Side-chain changes in a nanobody against the Treponema ribonuclease P protein

The surface covered by the binder in these models was a patchwork of loops, strands and a few helical residues on the protein component of ribonuclease P from Treponema. The binder was a nanobody (VHH) of 121 residues, with three variable loops, CDR1 to CDR3, carried on a framework. Every structure and every effect on binding described here was computed, and none was measured.

Target sequence: MAASRVSSRCSTVRVTFDACERLRGSCRVRAVFKQGRRFCYGRACLFVLPNGCTCSRFLATFRRGYGKAVARNRARRLSKEAYRALKSSLVPGFDLVLLVSVVEDSLAAYQRLLCVLCDRARLFSEFTAERQE

Starting nanobody: EVQLVESGGRLVRTGGSLRLSCAASGFTESYYYMGWFRQAPGKEREVVAAIIIILGWLWHADFVKGRFTISRDNAKNTVYLQMNSLKPEDTAVYYCAALVLIRRGEAYAYWGQGTQVTVSS

Structure prediction before any mutation:
């Protein structure tokens, strides 16, 4: 039940949540590449597009020649796991596409990569950010 | 009472200009994002322009580049969309939205009722 998407003009009820969804569909991914702001580190780039929802959507994709299907599927899984760990520290409301040419095939590498890229994009929340310092 | 009120939508001719306003009232919480979205019949709602306050930047969709400009009153309660060189494909209902953080990783979205912009040939 999609209960939390939009408050209307005739209502004073605050809608607390939008339904989150995975970033899917070639049209949505294409829109992020075409209209999103690009931030790069090493051999990867993060594209950021405001989406109007209260949650962000994430997809990792890979340049041609990244590797075989097994390698790409593992990398996709690692990138999603790294993103999930970071998600609560980010300002919601963006469609995010990570485009990877080369990254060390480890969770730690994807965690570091996303941390740097999200910092460059200024996506860390000042209100709720828990800096480890 | 919390409200976002859009105004300024009307019928204009191709090549004309229009200024939309979004007045926010009754808010005691800080916004991190205010923006304009539009929805034409049978299409998905799409972001037109946004002020991403927490990031300190303005963003405009490529399909309106050079034609539309988002701005904010320094009092932070009114956002404008200046629309120049209007085309029939800009015809849509335009909505103002504001996102407010309520806790770590969690936000509310507030939307206005929308204002109709119609661009005739």
């Amino acid at each position: 039940m999609a209960a939390s998407r939009v408050s209307s003009r005739c209502s004073t009820v605050r809608v607390t949540f939008d339904a989150c969804e995975r970033l899917r569909g070639s049209c949505r991914v294409r829109a992020v590449f075409k209209q999103g702001r690009r931030f790069c580190y090493g051999r990867a780039c993060l594209f950021v597009l405001p989406n109007g929802c209260t949650c962000s959507r994430f997809l990792a994709t890979f340049r041609r020649g990244y590797g075989k299907a097994v390698a790409r599927n593992r990398a996709r899984r690692l990138s999603k796991e790294a993103y999930r760990a970071l998600k609560s520290s980010l300002v919601p409301g963006f469609d995010l596409v990570l485009l990877v040419s080369v990254v060390e095939d480890s969770l730690a590498a994807y965690q570091r990569l996303l941390c740097v890229l999200c910092d460059r994009a200024r996506l860390f929340s000042e209100f709720t950010a828990e800096r480890q310092e | 009472e919390v409200q976002l009120v859009e105004s300024g939508g009307r019928l204009v001719r191709t090549g004309g200009s229009l200024r939309l306003s979004c007045a926010a009232s009754g808010f005691t919480e800080s916004y991190y994002y205010m923006g304009w979205f539009r929805q034409a019949p049978g299409k998905e709602r799409e972001v037109v322009a946004a002020i991403i306050i927490i990031l300190g930047w303005l963003w405009h969709a490529d399909f309106v580049k050079g034609r539309f400009t988002i701005s904010r009153d320094n009092a932070k309660n009114t956002v404008y969309l200046q629309m120049n060189s209007l085309k029939p494909e800009d015809t849509a209902v335009y909505y103002c939205a504001a996102l407010v953080l309520i806790r770590r990783g969690e936000a509310y979205a507030y939307w206005g009722q929308g204002t109709q912009v119609t661009v005739s040939s």

Residues are numbered sequentially along each chain, without an antibody numbering scheme. In each round a script made one or more changes to the best design so far, called the template, and the variant was compared with it.

1. The first change evaluated was E29D, and this binder was predicted to bind about as strongly as the template. The change shortened an acidic CDR1 side chain by one carbon and kept its charge. Neither the starting nanobody nor the variant could be placed reliably on the target, so there were no contacts to compare. The start remained the template.

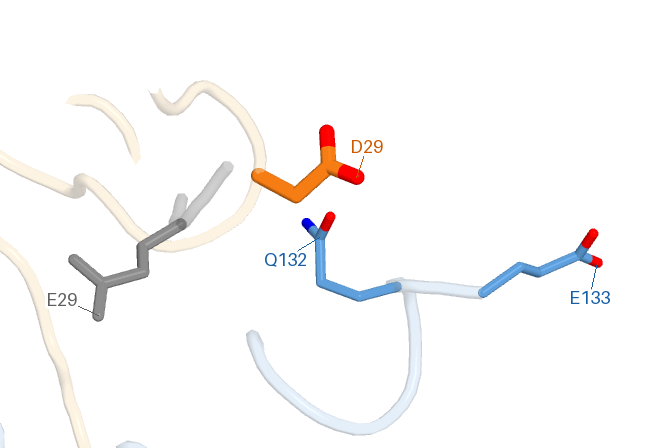
E29D near target Gln132 and Glu133, with the old binder laid onto the new pose and, as in all close-ups, the old side chain gray, the new one orange and target residues blue. Only one of the repeated predictions is pictured each time, with dashes for its possible hydrogen bonds; the text counts only contacts that most of the models share.

2. Predicted binding after Y108W was on par with that of the template. Tryptophan gave this CDR3 position a larger aromatic surface and removed the tyrosine hydroxyl, but the nanobody's placement stayed uncertain. The change was dropped.

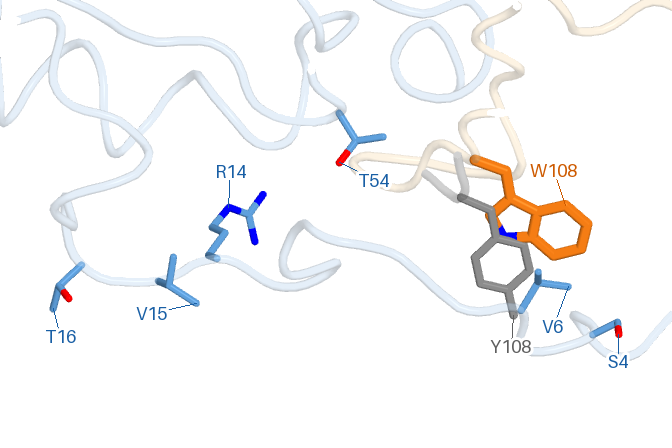
Y108W with target Arg14, Val15, Thr16 and Thr54.

3. For the Y33H variant, binding was expected to match the template's. Histidine put a smaller, more polar ring into CDR1. With no trustworthy model of either complex, the role of that ring could not be judged, and the tyrosine stayed.

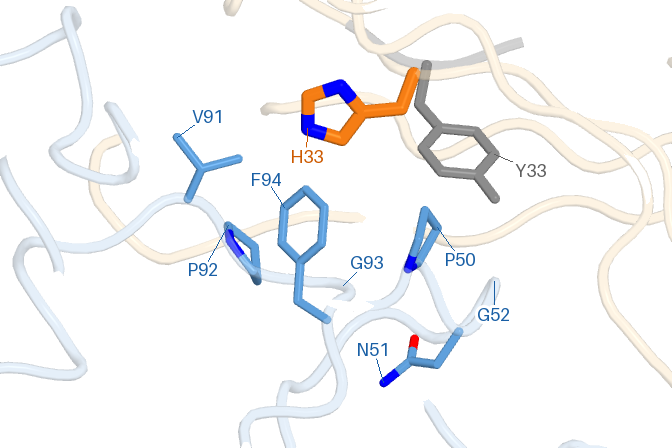
Y33H with target Pro50, Gly52, Pro92 and Phe94.

4. The computed guess for I54N was that it left binding essentially unchanged. A branched hydrocarbon in CDR2 became an amide able to form hydrogen bonds, yet the binder still had no well-defined position on the target. The template kept its isoleucine.

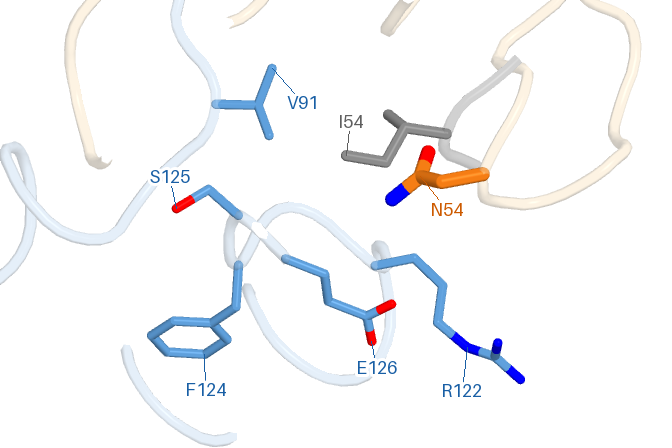
I54N with target Val91, Arg122, Phe124 and Ser125.

5. L55F+A109L was flagged as making little difference to predicted affinity. Both changes added hydrophobic bulk, the first in CDR2 and the second in CDR3. The way the two proteins met remained unresolved, and neither change was carried forward.

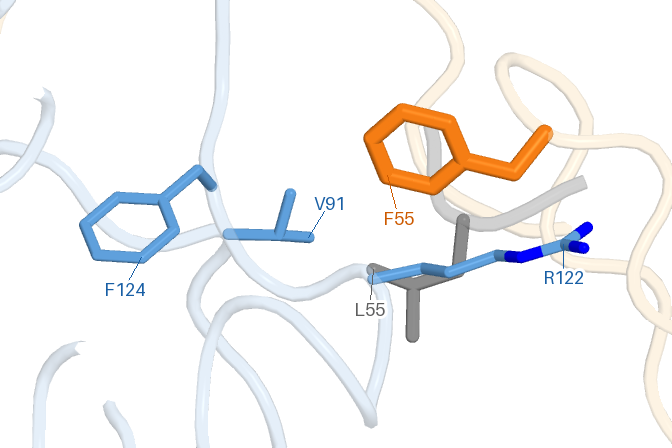
L55F near target Val91, Arg122 and Phe124, with the old binder laid onto the new pose.

6. When L99F was evaluated, the binder was predicted to bind far more strongly than the template. The complex could now be modelled with confidence, and Phe99 of CDR3 lay against Gly52 and Cys53 in a target loop. Glycine leaves the backbone exposed, so a broad, flat ring plausibly covered this spot better than a branched leucine could. This variant became the template.

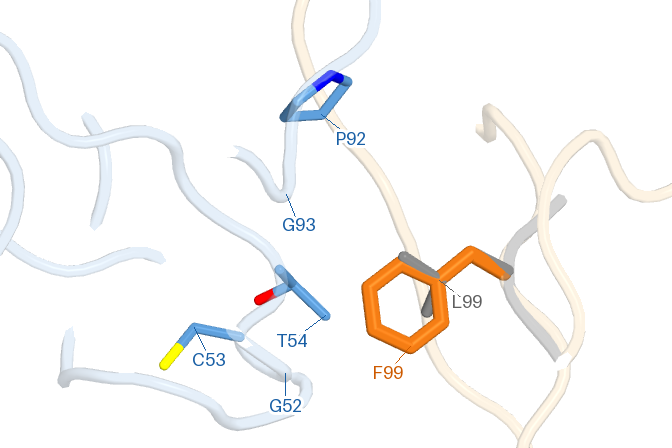
L99F near target Gly52, Cys53 and Thr54, with the old binder laid onto the new pose.

7. Modelled binding after Y108A was level with the template's. Tyr108 of CDR3 only grazed target Thr54, and alanine did the same, which suggested that the ring contributed little. The binder shifted and its Glu44 lost a salt bridge to target Arg28, at no evident net cost. The template stayed as it was.

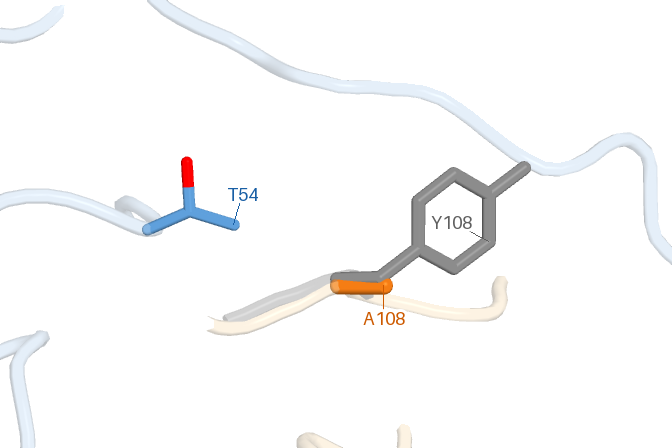
Y108A beside target Thr54, with the old binder laid onto the new pose.

8. For the I52R variant, binding was expected to be far weaker than the template's. Ile52 of CDR2 had rested against target Phe94, whereas the arginine variant could no longer be placed with confidence. A long, charged side chain probably did not suit a hydrophobic contact, where it would have to give up surrounding water. Isoleucine was retained.

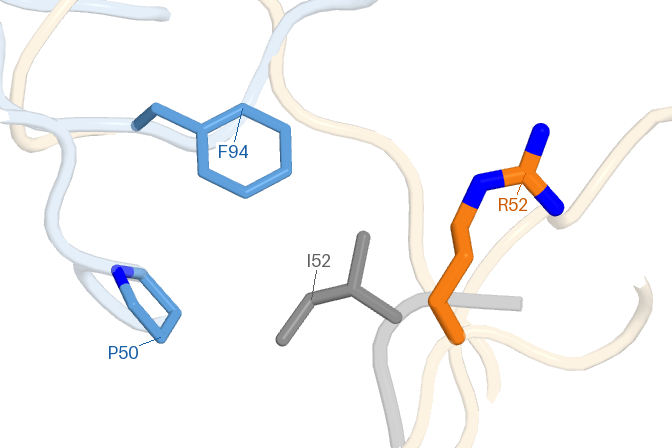
I52R near target Pro50 and Phe94, with the variant laid onto the earlier design's pose.

9. The prediction for R104W was that it weakened binding. Arg104 of CDR3 had hydrogen-bonded to target Ser89 and leaned on Phe127, while tryptophan met target Thr128 instead. The binder moved, its Ala107 left target Pro92, and its Glu44 salt bridge was lost. Aromatic bulk apparently could not replace a flexible chain with a polar tip, and the change was discarded.

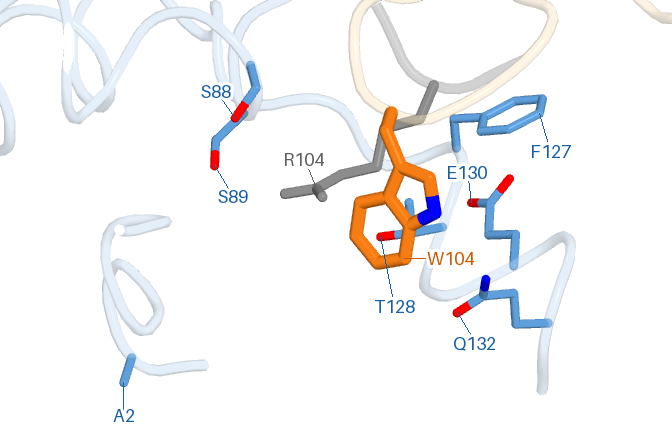
R104W with target Ser88, Ser89, Phe127 and Thr128.

10. I52V+A107R was flagged for a large loss of predicted affinity. In the template, Ile52 touched target Phe94 and Ala107 of CDR3 sat against target Pro92; the variant had no dependable placement. Valine may have been too short, arginine may have crowded the proline, or both. The two effects could not be separated, and neither change was kept.

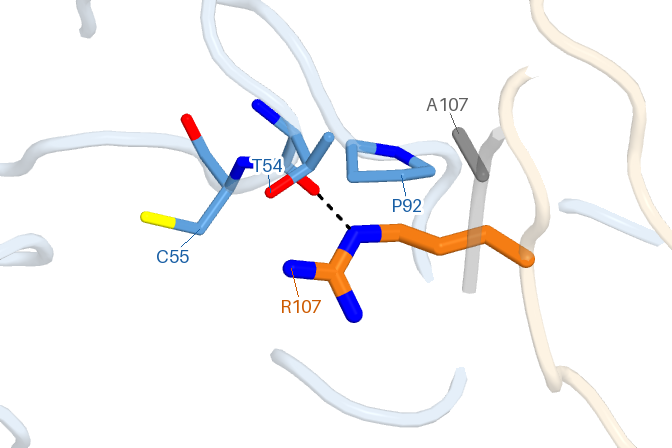
A107R with target Thr54, Cys55 and Pro92.

11. L55F was evaluated alone, and this binder was predicted to bind about as strongly as the template. Leu55 of CDR2 had contacted target Ala121 and Arg122, and phenylalanine kept only Arg122. Elsewhere, binder Arg104 gained a contact with target Ser88 and binder Glu44 lost its salt bridge. The ring seemed to offer no net advantage, so leucine stayed.

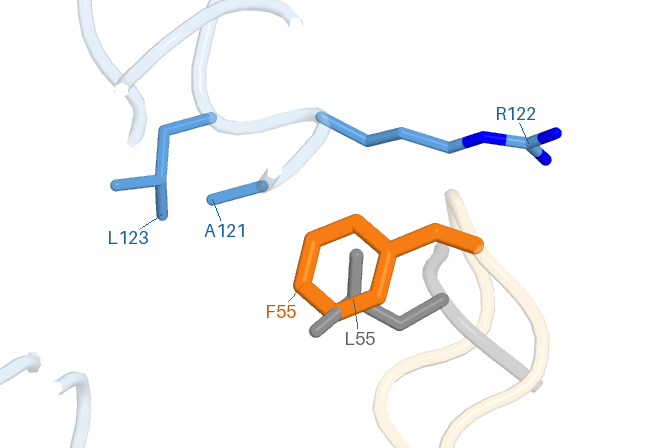
L55F with target Ala121, Arg122 and Leu123.

12. Computed binding after R104G was worse than that of the template. Glycine made no lasting contact, giving up those that arginine had made with target Ser89 and Phe127. As the binder shifted, its Leu101 also left Phe127, its Gly105 lost a backbone hydrogen bond to target Ser88, and its Glu44 bridge broke. Arginine therefore seemed to help hold this stretch of CDR3 in place, and it was retained.

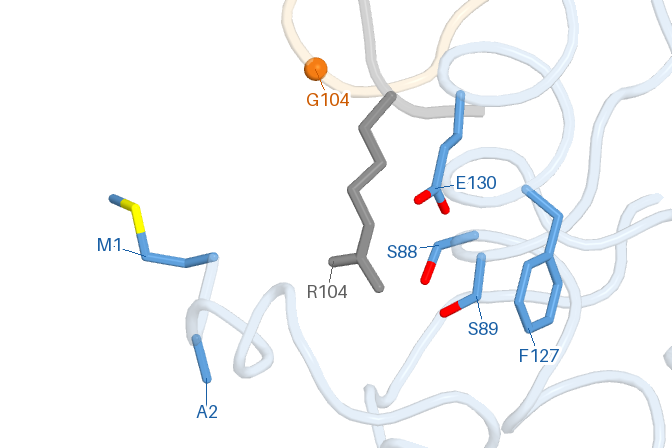
R104G with target Ser88, Ser89 and Phe127.

13. For the L55M variant, binding was expected to be stronger than the template's. Where leucine had touched target Ala121 and Arg122, methionine reached the hydrophobic group of Val48, Phe94 and Leu123, and its backbone hydrogen-bonded to target Arg37. The binder repositioned, again losing its Glu44 bridge. A slender, flexible side chain probably fitted where branched leucine and rigid phenylalanine had not. L55M joined L99F in the template.

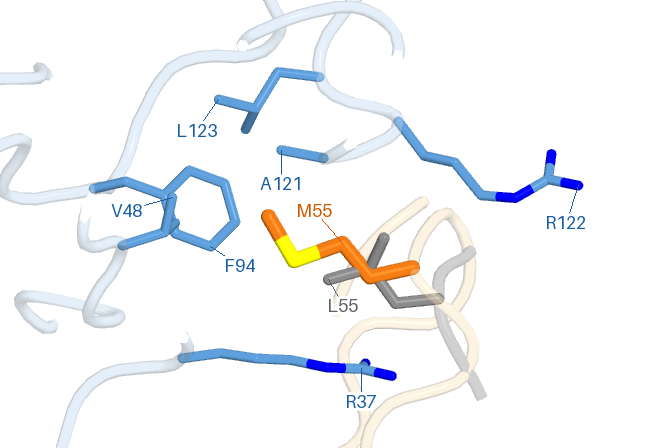
L55M with target Arg37, Val48, Phe94 and Leu123.

14. The computed guess for Y33I+G56D was that it strengthened binding. In CDR1, Tyr33 had lain on target Pro50, and isoleucine met target Phe94 instead as the pose adjusted. In CDR2, Gly56 had only brushed target Arg37, whereas aspartate formed a salt bridge with target Arg122. Either the hydrophobic packing or the charge pairing could have helped, but neither change was tested alone. Both entered the template.

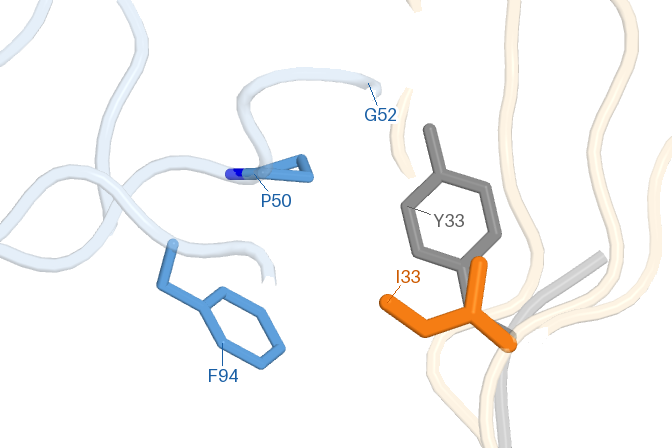
Y33I with target Pro50, Gly52 and Phe94.

15. Y108F was flagged as roughly neutral for predicted affinity. With or without its hydroxyl, the CDR3 ring made only glancing contact with target Thr54. The binder shifted and its Asp56 lost the salt bridge to target Arg122, a reason for caution in crediting that bridge with the previous gain. The change was not adopted.

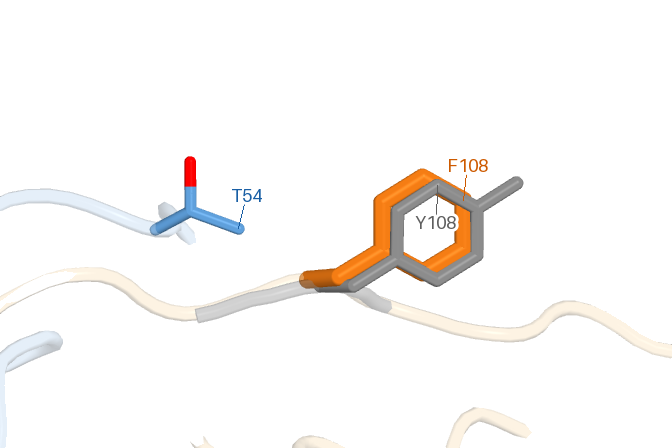
Y108F beside target Thr54, with the old binder laid onto the new pose.

16. When M55Y was evaluated, the binder was predicted to bind more weakly than the template. In this template, Met55 nestled against target Phe94, Ala121 and Leu123. Tyrosine kept the backbone hydrogen bond to target Arg37, contacted Arg37, Phe39, Val48 and Ala121, and hydrogen-bonded to the Ala121 backbone, but it left Phe94 and Leu123. The pose moved, parting binder Ile54 from target Val91 and binder Asp56 from target Arg122. The new contacts apparently did not repay those losses, and methionine stayed.

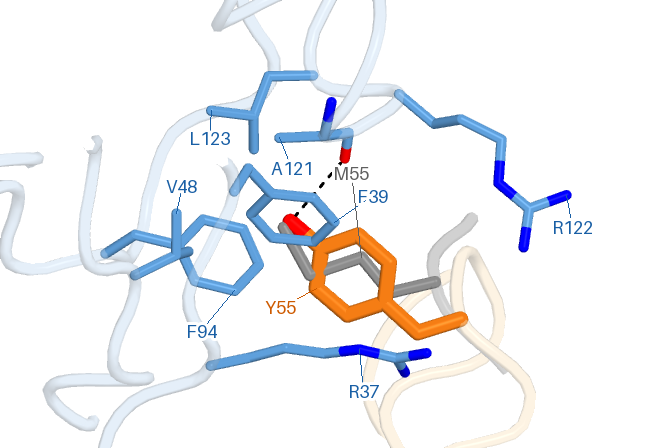
M55Y with target Arg37, Phe39, Val48, Phe94, Ala121 and Leu123.

17. Predicted binding after M55D was worse than that of the template. Aspartate formed a salt bridge with target Arg37 but gave up methionine's hydrophobic packing. In the shifted complex, binder Ile54 moved from target Val91 to Arg122, binder Asp56 lost its bridge, and binder Trp57 left target Gly36. A charge pair seemed a poor exchange for covering the nonpolar patch, and the change was dropped.

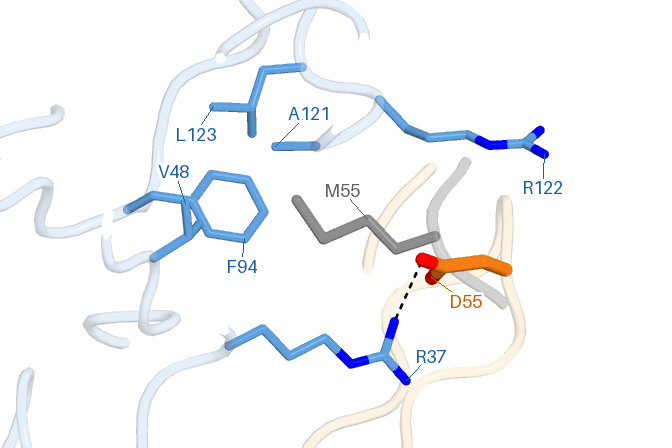
M55D with target Arg37, Phe94, Ala121 and Leu123.

The best design overall was the template from round 14, carrying Y33I+L55M+G56D+L99F. It was predicted to bind far better than the start, and its interface was modelled with confidence.

Final nanobody: EVQLVESGGRLVRTGGSLRLSCAASGFTESYYIMGWFRQAPGKEREVVAAIIIIMDWLWHADFVKGRFTISRDNAKNTVYLQMNSLKPEDTAVYYCAAFVLIRRGEAYAYWGQGTQVTVSS

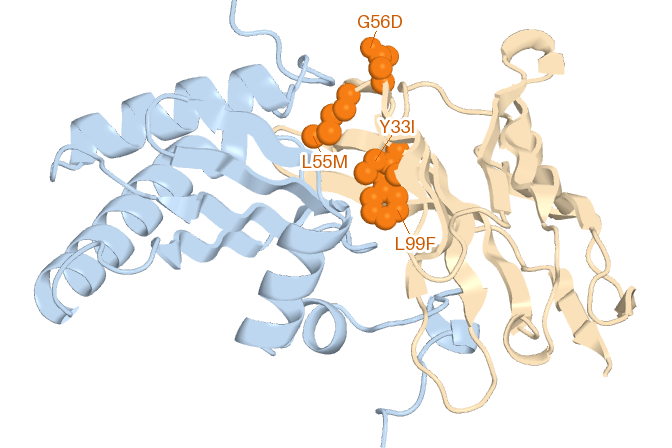
The whole final complex, with the target pale blue, the binder pale orange and the side chains that differ from the start as orange spheres.

Taken together, the predictions favored a binder that laid hydrophobic side chains over the target's Pro50 to Thr54 stretch and the nearby Val91, Pro92 and Phe94. The clearest preferences in the binder were phenylalanine at 99 against the Gly52 loop, isoleucine at 52 against Pro50 and Phe94, and flexible methionine at 55 reaching Phe94 and Leu123. Arginine was preferred at 104, where it hydrogen-bonded to target Ser89. Isoleucine at 33 and aspartate at 56 were favored as a pair. Binder Tyr32, Trp57 and Trp59 added packing, and Asp62 paired with target Lys34, although these positions were never varied.

The predictions disfavored arginine at binder position 52, valine there combined with arginine at 107, tyrosine or aspartate at 55, and tryptophan or glycine at 104. Position 108 was indifferent to the changes tried, and the salt bridges from binder Glu44 and Asp56 could each be lost without a net penalty. On this surface, the models favored preserving a close hydrophobic fit over trading it for an extra hydrogen bond or charge pair.